Student: A tryptophan on the target, a putative pre-16S rRNA nuclease from Gammaproteobacteria, lies against a cluster of side chains from our nanobody binder.

The target sequence is: MSNRPVPQIKPNQTYLGFDFGTKRIGVSIGQTITFTAKPLGNVKAVEGIPNWQTLDDYVQEWQPDGFVVGMPLNMDGSVSEMSQRANKFANRLHGRFGKPSFNQDERLSTRDARDRLENDPRYEQWKKHPVDSLAAVIILEDWFNLHRQEQSD

The starting binder is: QVQLQESGGGLVQPGGSLRLSCAASGSTLFINILGWYRQDPGKGRELVALIDYDGFTRYAGSVKGRFTISRDNAKNTVYLEMSSLKPEDTAVYYCNAKALDEDGDYEKFWGQGTQVTVSS

Predicted complex (target, then binder):
């Protein structure tokens, strides 16, 4: 959360979630009316630089209010090279689209988001999506779970 | 490769109705999102409507309440039911598919387009 705004989640907002990788970035979409997410697919990347046309398409089509990027910190909480690249990607999202970007510490993950994903009636259809996109669902729902209780001013 | 074939365009009077269809065929790609775009002469393509595999839809504001998108997942076919048509709906309508390859990478495909003309 070092250089990110404090989340203020409002009803009827849409968020994109991201499982960052240097070759592929998994994408999910979620809404604050349900605090649930679903997979969308991957975005190709080269050395962590995403295919911006694909991201432009997602943003134009779904009109998200913000972005959530998973942070793969080292187990001791120190910054890894991959977490530095994920943070750079989050900065690029904000810079390109003018929407707030938030980090989600992936070490804070619980079974709750994974259990909901695996018990969703649509799960058999969603398994046709790539693993990175399913991971992005977990990242976004973990973020929702962490911040949904912080809606007071 | 995904191949898209549109049908159902034509000439119709203001206030009339048309139903467009688009069948997707081709490789083993998972077609996640199907949609309709339109292009006015001299302009770029603009979104009309989209529908994902789960049935979630979005519409351009100019067509909400008049157009309905639907899909048949078993046939990989998307439909656009257009009613209360106006002259400003005149355009070439393009089918679009957004699909995932085996690596989960996102690709998009376009149909050839079908002309819709609303004129008295």
């Amino acid at each position: 959360m070092s250089n990110r705004p404090v989340p203020q989640i409002k009803p009827n907002q849409t968020y994109l979630g991201f499982d960052f990788g240097t070759k592929r970035i998994g994408v999910s979409i979620g809404q604050t009316i349900t605090f649930t997410a679903k997979p969308l697919g991957n975005v190709k990347a080269v050395e962590g630089i995403p295919n911006w046309q694909t991201l432009d398409d997602y943003v134009q089509e779904w009109q998200p209010d913000g972005f959530v990027v998973g942070m793969p910190l080292n187990m001791d909480g120190s910054v890894s090279e991959m977490s530095q690249r994920a943070n750079k990607f989050a900065n690029r999202l904000h810079g390109r689209f003018g929407k707030p970007s938030f980090n989600q510490d992936e070490r804070l993950s619980t079974r709750d988001a994974r259990d909901r994903l695996e018990n969703d009636p649509r799960y058999e259809q969603w398994k046709k999506h790539p693993v990175d996109s399913l991971a992005a669902v977990i990242i976004l729902e973990d973020w929702f779970n962490l911040h949904r209780q912080e809606q007071s001013d | 490769q995904v191949q898209l074939q549109e049908s159902g365009g034509g000439l119709v009077q203001p206030g009339g109705s048309l139903r467009l269809s688009c069948a997707a065929s081709g490789s083993t790609l998972f077609i996640n999102i199907l949609g309709w775009y339109r292009q006015d002469p001299g302009k770029g393509r603009e979104l009309v409507a989209l529908i994902d595999y789960d049935g979630f839809t979005r519409y351009a504001g100019s067509v909400k309440g008049r157009f309905t998108i639907s899909r048949d997942n078993a046939k990989n076919t998307v439909y656009l039911e257009m009613s209360s048509l106006k002259p400003e709906d005149t355009a070439v309508y393009y089918c679009n598919a957004k699909a995932l390859d085996e690596d989960g990478d996102y690709e998009k495909f376009w149909g050839q387009g079908t002309q819709v003309t609303v004129s008295s």

Numbering each chain sequentially, with no antibody scheme, that tryptophan is W62. What surrounds it?

Tutor: The binder meets it with I33 from the CDR1 loop and L50, F56 and R58 from CDR2. In CDR3, K98 and K108 form salt bridges with target E61 and D57, respectively, while Y106 rests on target T54 and Y58. All the structures and binding effects we discuss are computed predictions, and none is a measurement.

Student: Binder F56 is one of the residues lying against target W62. What does F56→V do?

Tutor: The calculation strongly disfavors it, so the starting design remains our baseline, the best design so far. No reliable bound arrangement emerges. Valine is still hydrophobic, but it is probably too short to fill the space the ring occupies.

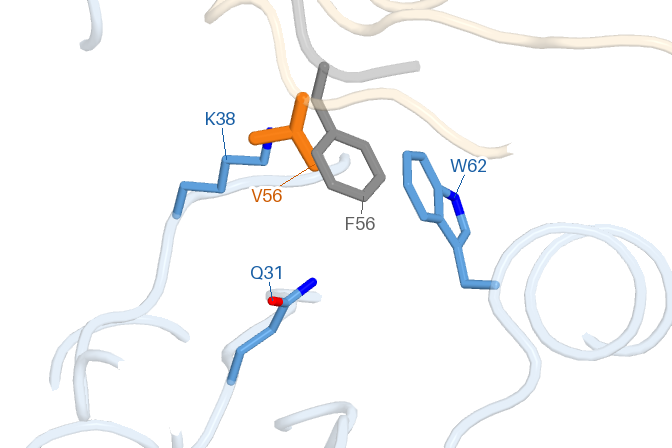
Binder F56→V near target Q31, K38 and W62, with the old side chain in gray, the new one in orange and target residues in blue. Here and below, any dashes link polar atoms that lie close in one sampled model; a bond that most other predictions lack is treated as absent in the text.

Student: Binder L50 touches both E61 and W62 on the target. How does L50→Q fare?

Tutor: This variant is heavily disfavored, and the binder cannot be placed with confidence. Glutamine is close to leucine in size, so the likely trouble is a polar amide where the tryptophan prefers a hydrocarbon neighbor.

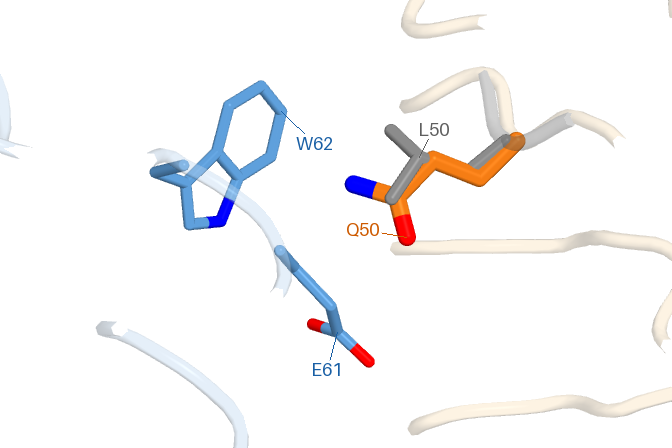
Binder L50→Q, laid onto the earlier design's pose, beside target E61 and W62.

Student: Binder D52, in CDR2, has a salt bridge with target K38. What happens when D52→N removes its charge?

Tutor: The calculation favors it, and N52 enters the baseline. The binder shifts, and N52 settles against target W62. Binder F30 moves from target K128 to P130 and V131, and binder D54 now leans on target K38. Meanwhile binder L100 leaves target H129, and binder D103 loses a backbone hydrogen bond to target N42. A neutral amide may be easier to bury beside tryptophan than a carboxylate, though the wider rearrangement could also contribute.

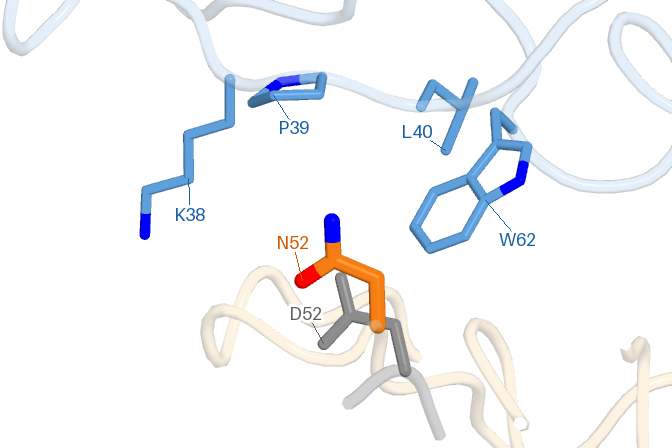
Binder D52→N with target K38, P39, L40 and W62.

Student: On that baseline, L50→E puts an acid where the binder's leucine meets target E61 and W62. What is the result?

Tutor: It is disfavored by a wide margin, with no dependable pose. The carboxylate would probably have to shed water beside the tryptophan while also being repelled by E61.

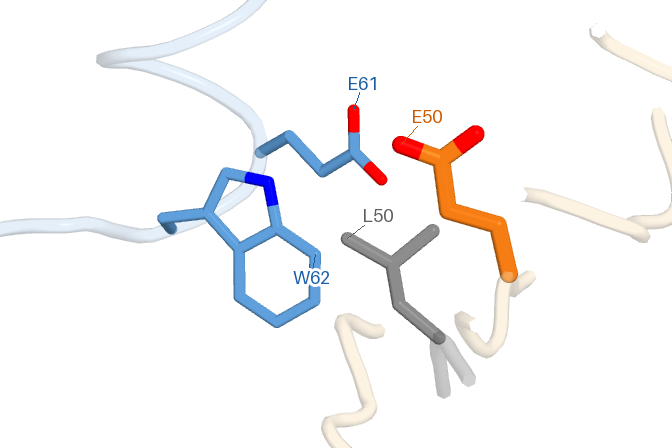
Binder L50→E next to target E61 and W62.

Student: And L50→F, which offers those same target residues an aromatic ring?

Tutor: That is disfavored too, though less severely, and leucine stays. F50 still touches target E61 and W62. Binder F30, however, slips from target P130 and V131 back to K128, and binder D54 gains a hydrogen bond and packing with target Q125. I infer that position 50 suits a nonpolar side chain, but that a ring is bulky enough to disturb the fit elsewhere.

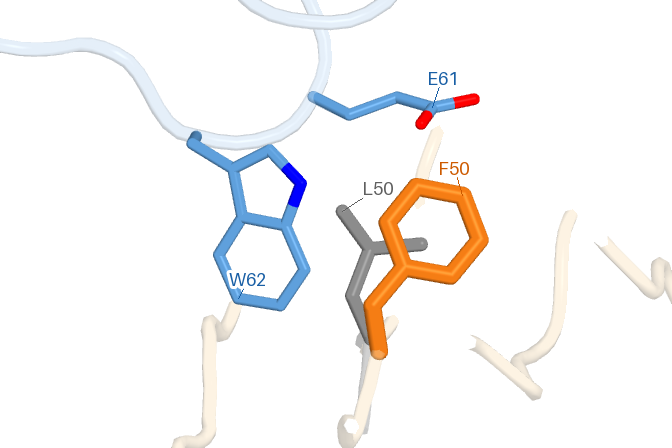
Binder L50→F alongside target E61 and W62.

Student: Binder K108 pairs with D57 on a target helix. How does K108→H compare?

Tutor: The calculation strongly disfavors it. Histidine only grazes D57, and the salt bridge is gone. Being shorter and mostly uncharged at neutral pH, it probably lacks both the reach and the charge to replace lysine.

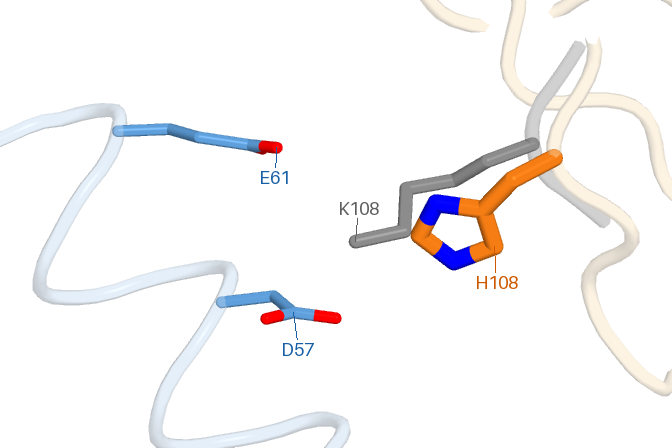
Binder K108→H with target D57 and E61.

Student: In the current baseline, binder F56 lies against target I29, Q31 and W62. What about F56→W?

Tutor: It is disfavored. Tryptophan keeps those partners and adds target G30 and K38. Hydrogen bonds also appear from binder D54 to target Q125 and from binder Y106 to target D57, while binder F30 again trades target P130 and V131 for K128. The larger ring may nudge the binder out of its preferred seating, so a longer list of contacts need not mean better predicted binding.

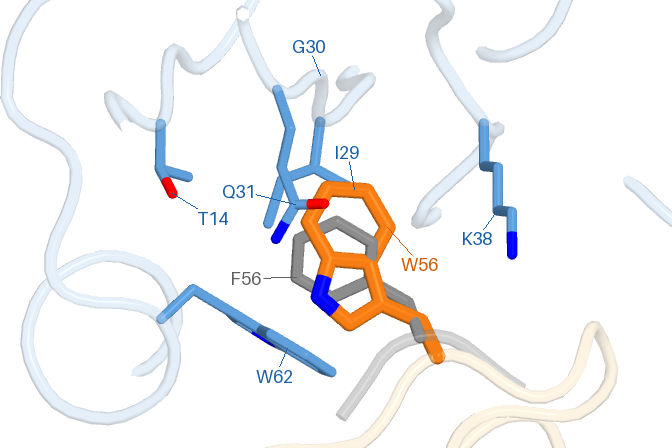
Binder F56→W among target T14, I29, G30, Q31, K38 and W62.

Student: Suppose the binder faces that I29, Q31 and W62 patch with something small and polar, as in F56→N?

Tutor: The calculation disfavors this variant. The binder adopts a different pose, in which N56 has no lasting contact with the target. Asparagine seems too small and too polar to hold the patch that phenylalanine covers.

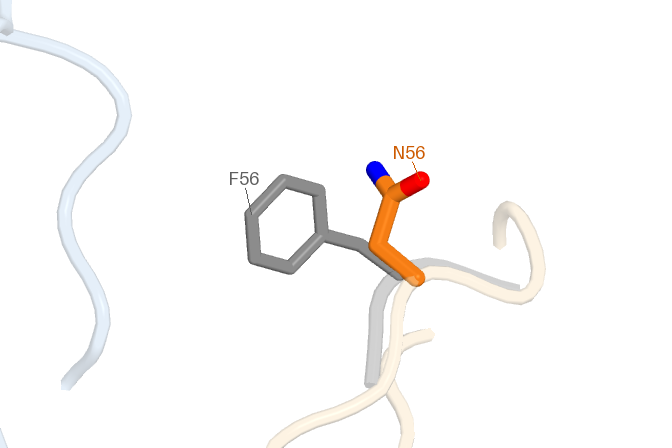
Binder F56→N, with the old binder laid onto the new pose and no target residue close enough to be drawn.

Student: F56→I replaces the binder's ring on that patch with a branched hydrocarbon. Where does it land?

Tutor: It comes out about level with the baseline, which keeps F56. Isoleucine contacts target I29, K38 and W62, suggesting that enough nonpolar bulk matters more than aromaticity. Valine may fall short of that bulk, although its variant also has D52, so the comparison is imperfect.

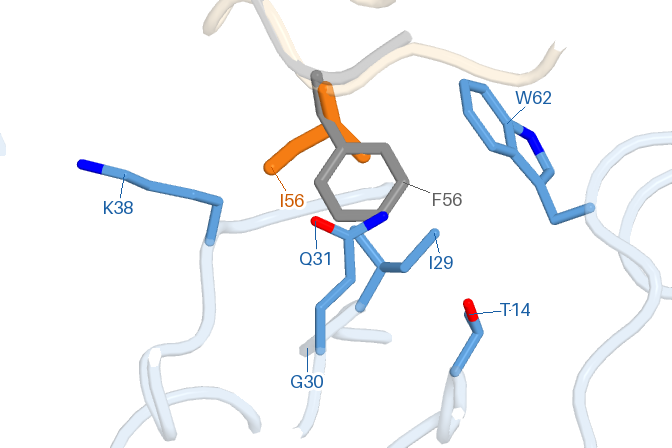
Binder F56→I among target T14, I29, G30, Q31, K38 and W62.

Student: Over in CDR3, binder D105 lies against target K44 and forms a salt bridge with it. What comes of D105→W?

Tutor: It is sharply disfavored, and the prediction settles on no trustworthy complex. Losing the charge pair could be responsible, as could forcing a large ring into the loop. This substitution cannot separate the two.

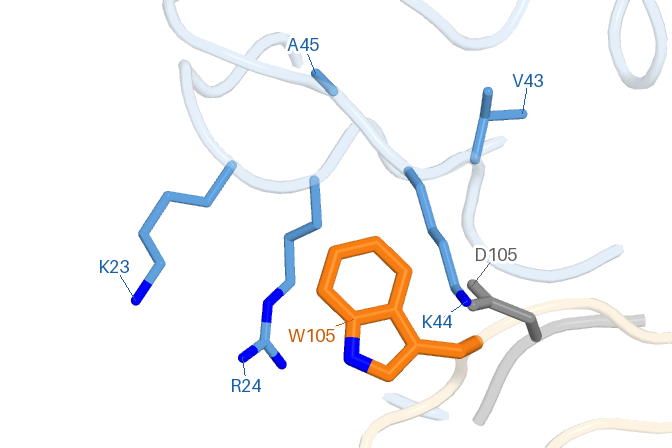
Binder D105→W near target K23, R24, V43, K44 and A45.

Student: Binder L100, in the same loop, only brushes target P130. Does L100→V change anything?

Tutor: The calculation has no clear preference, so L100 remains. Valine rests against target V131 instead. Exchanging one modest hydrophobic contact for another apparently makes little difference here.

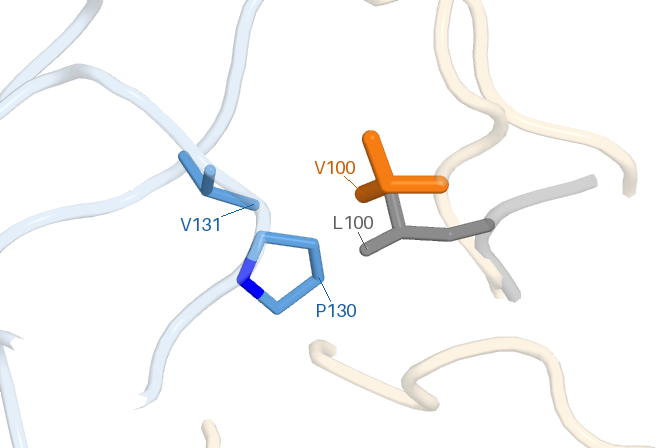
Binder L100→V beside target P130 and V131.

Student: Binder N52 sits against target W62. How does N52→Y turn out?

Tutor: It is strongly disfavored, leaving no convincing placement of the binder. Aspartate and asparagine both fit at this position, so tyrosine is probably too large for the space beside the tryptophan.

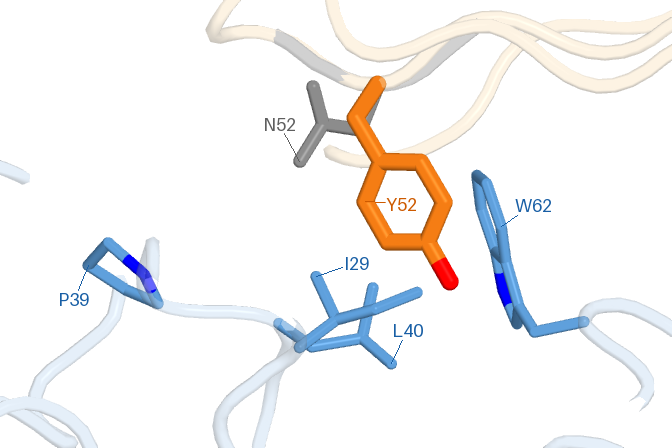
Binder N52→Y, laid onto the earlier design's pose, with target I29, P39, L40 and W62.

Student: In CDR1, binder F30 covers P130 and V131 on a target loop. What is predicted for F30→W?

Tutor: The calculation disfavors it. Tryptophan contacts target H129 in place of those two residues. The smaller phenyl ring may simply sit better on the nonpolar surface of proline and valine.

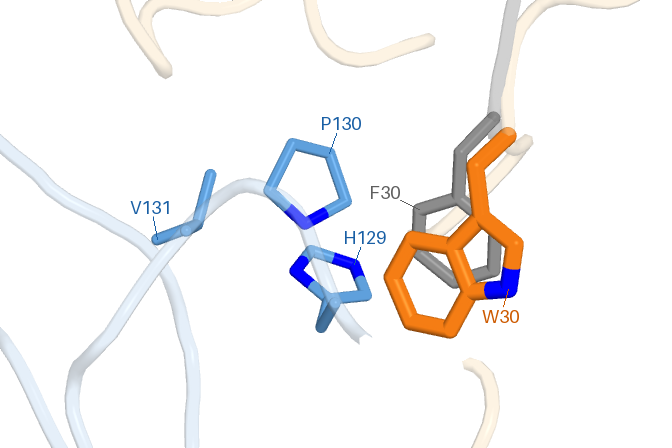
Binder F30→W with target H129, P130 and V131.

Student: Returning to binder F56 and its target partners I29, Q31 and W62, what does F56→Q give?

Tutor: A heavily disfavored variant, whose pose is too uncertain for reading contacts. Glutamine reaches farther than asparagine, yet neither matches isoleucine, which points to a need for hydrophobic surface. The contacts do not explain why glutamine fares worse than asparagine.

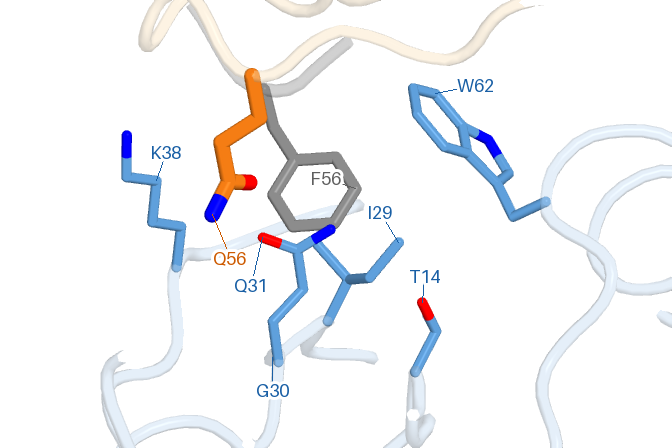
Binder F56→Q, laid onto the earlier design's pose, near target T14, I29, G30, Q31, K38 and W62.

Student: Binder G104, in CDR3, has no consistent target contact in this baseline. What about G104→D?

Tutor: This substitution is favored by the calculation and joins N52 in the baseline. The aspartate forms a salt bridge with target R24 and rests against target N42. The gain plausibly comes from reaching a positive charge that glycine, with no side chain, cannot pair with.

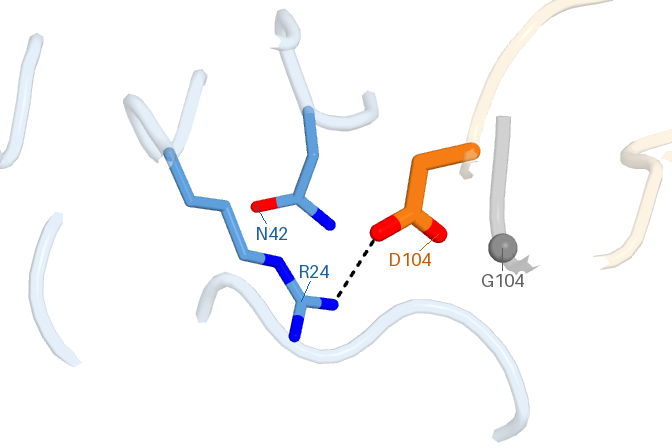
Binder G104→D with target R24 and N42.

Student: Binder D54, in CDR2, touches target K38 and H129. It hydrogen-bonds to H129 and, through its backbone, to K38. How does D54→F fare?

Tutor: The calculation favors it, so F54 is carried forward as well. Those hydrogen bonds disappear, and the ring nestles among target P39, W126, H129 and V131. Binder F30 also picks up target H129, and binder D104 reaches target K44. The ring's new neighbors are largely nonpolar or aromatic, so covering them probably outweighs polar bonds that must compete with water.

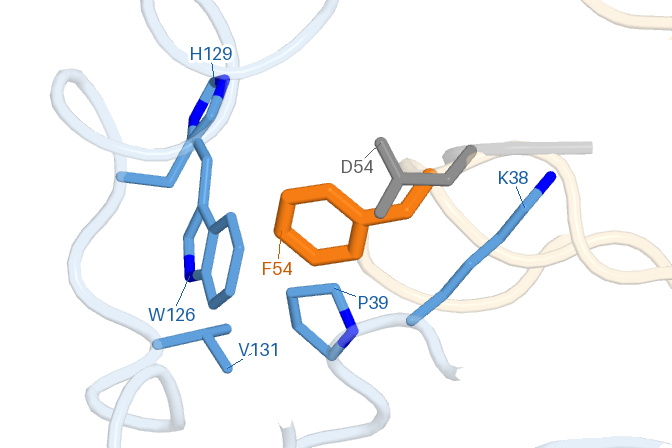
Binder D54→F among target K38, P39, W126, H129 and V131.

Student: Binder D104 now pairs with target R24, hydrogen-bonds to N42 and lies against N42 and K44. What happens on going back with D104→G?

Tutor: The reversal is disfavored, and D104 stays. Glycine makes only glancing contact with target K44, and binder F54 loses its contact with target H129. This suggests that the aspartate still contributes with F54 present, probably through its salt bridge and hydrogen bond.

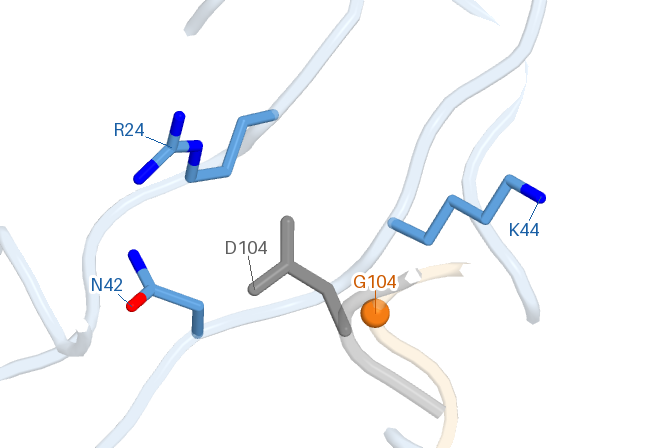
Binder D104→G beside target R24, N42 and K44.

Student: Which design comes out best overall?

Tutor: The one carrying D52→N, D54→F and G104→D. The calculation strongly favors it over the starting design, and its interface is predicted with confidence.

Its sequence is: QVQLQESGGGLVQPGGSLRLSCAASGSTLFINILGWYRQDPGKGRELVALINYFGFTRYAGSVKGRFTISRDNAKNTVYLEMSSLKPEDTAVYYCNAKALDEDDDYEKFWGQGTQVTVSS

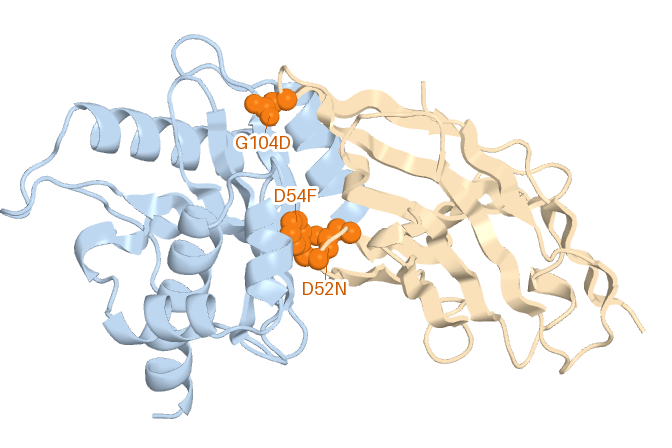
The whole final complex, with the target in pale blue, the binder in pale orange and the side chains that differ from the start as orange spheres.

Student: So what does this target want from a binder?

Tutor: The predictions favor a closely fitted, mostly hydrophobic cluster around target W62. On the binder, that means leucine at 50, a small neutral asparagine at 52, and phenylalanine or isoleucine at 56. In the final model, N52 also hydrogen-bonds to the backbone of target P39. Beside this cluster, phenylalanines at binder positions 30 and 54 are favored for covering the target loop from H129 to V131, with F54 extending to P39 and W126.

In CDR3, the predictions favor complementary charges: binder D104 facing target R24, binder D105 near target K44, and binder K108 facing target D57. Position 100 accepts either leucine or valine. Binder N32, I33, R58, K98 and Y106 also line the modelled interface, but no variant tests them.

The things to avoid, by these predictions, are polar side chains at binder positions 50 and 56, too small a residue at 56, and replacements that break the CDR3 charge pairs. Extra bulk is disfavored as well, whether tryptophan at 30, 56 or 105, phenylalanine at 50 or tyrosine at 52. An added ring is favored at 54, where the target appears to offer both nonpolar surface and room for it.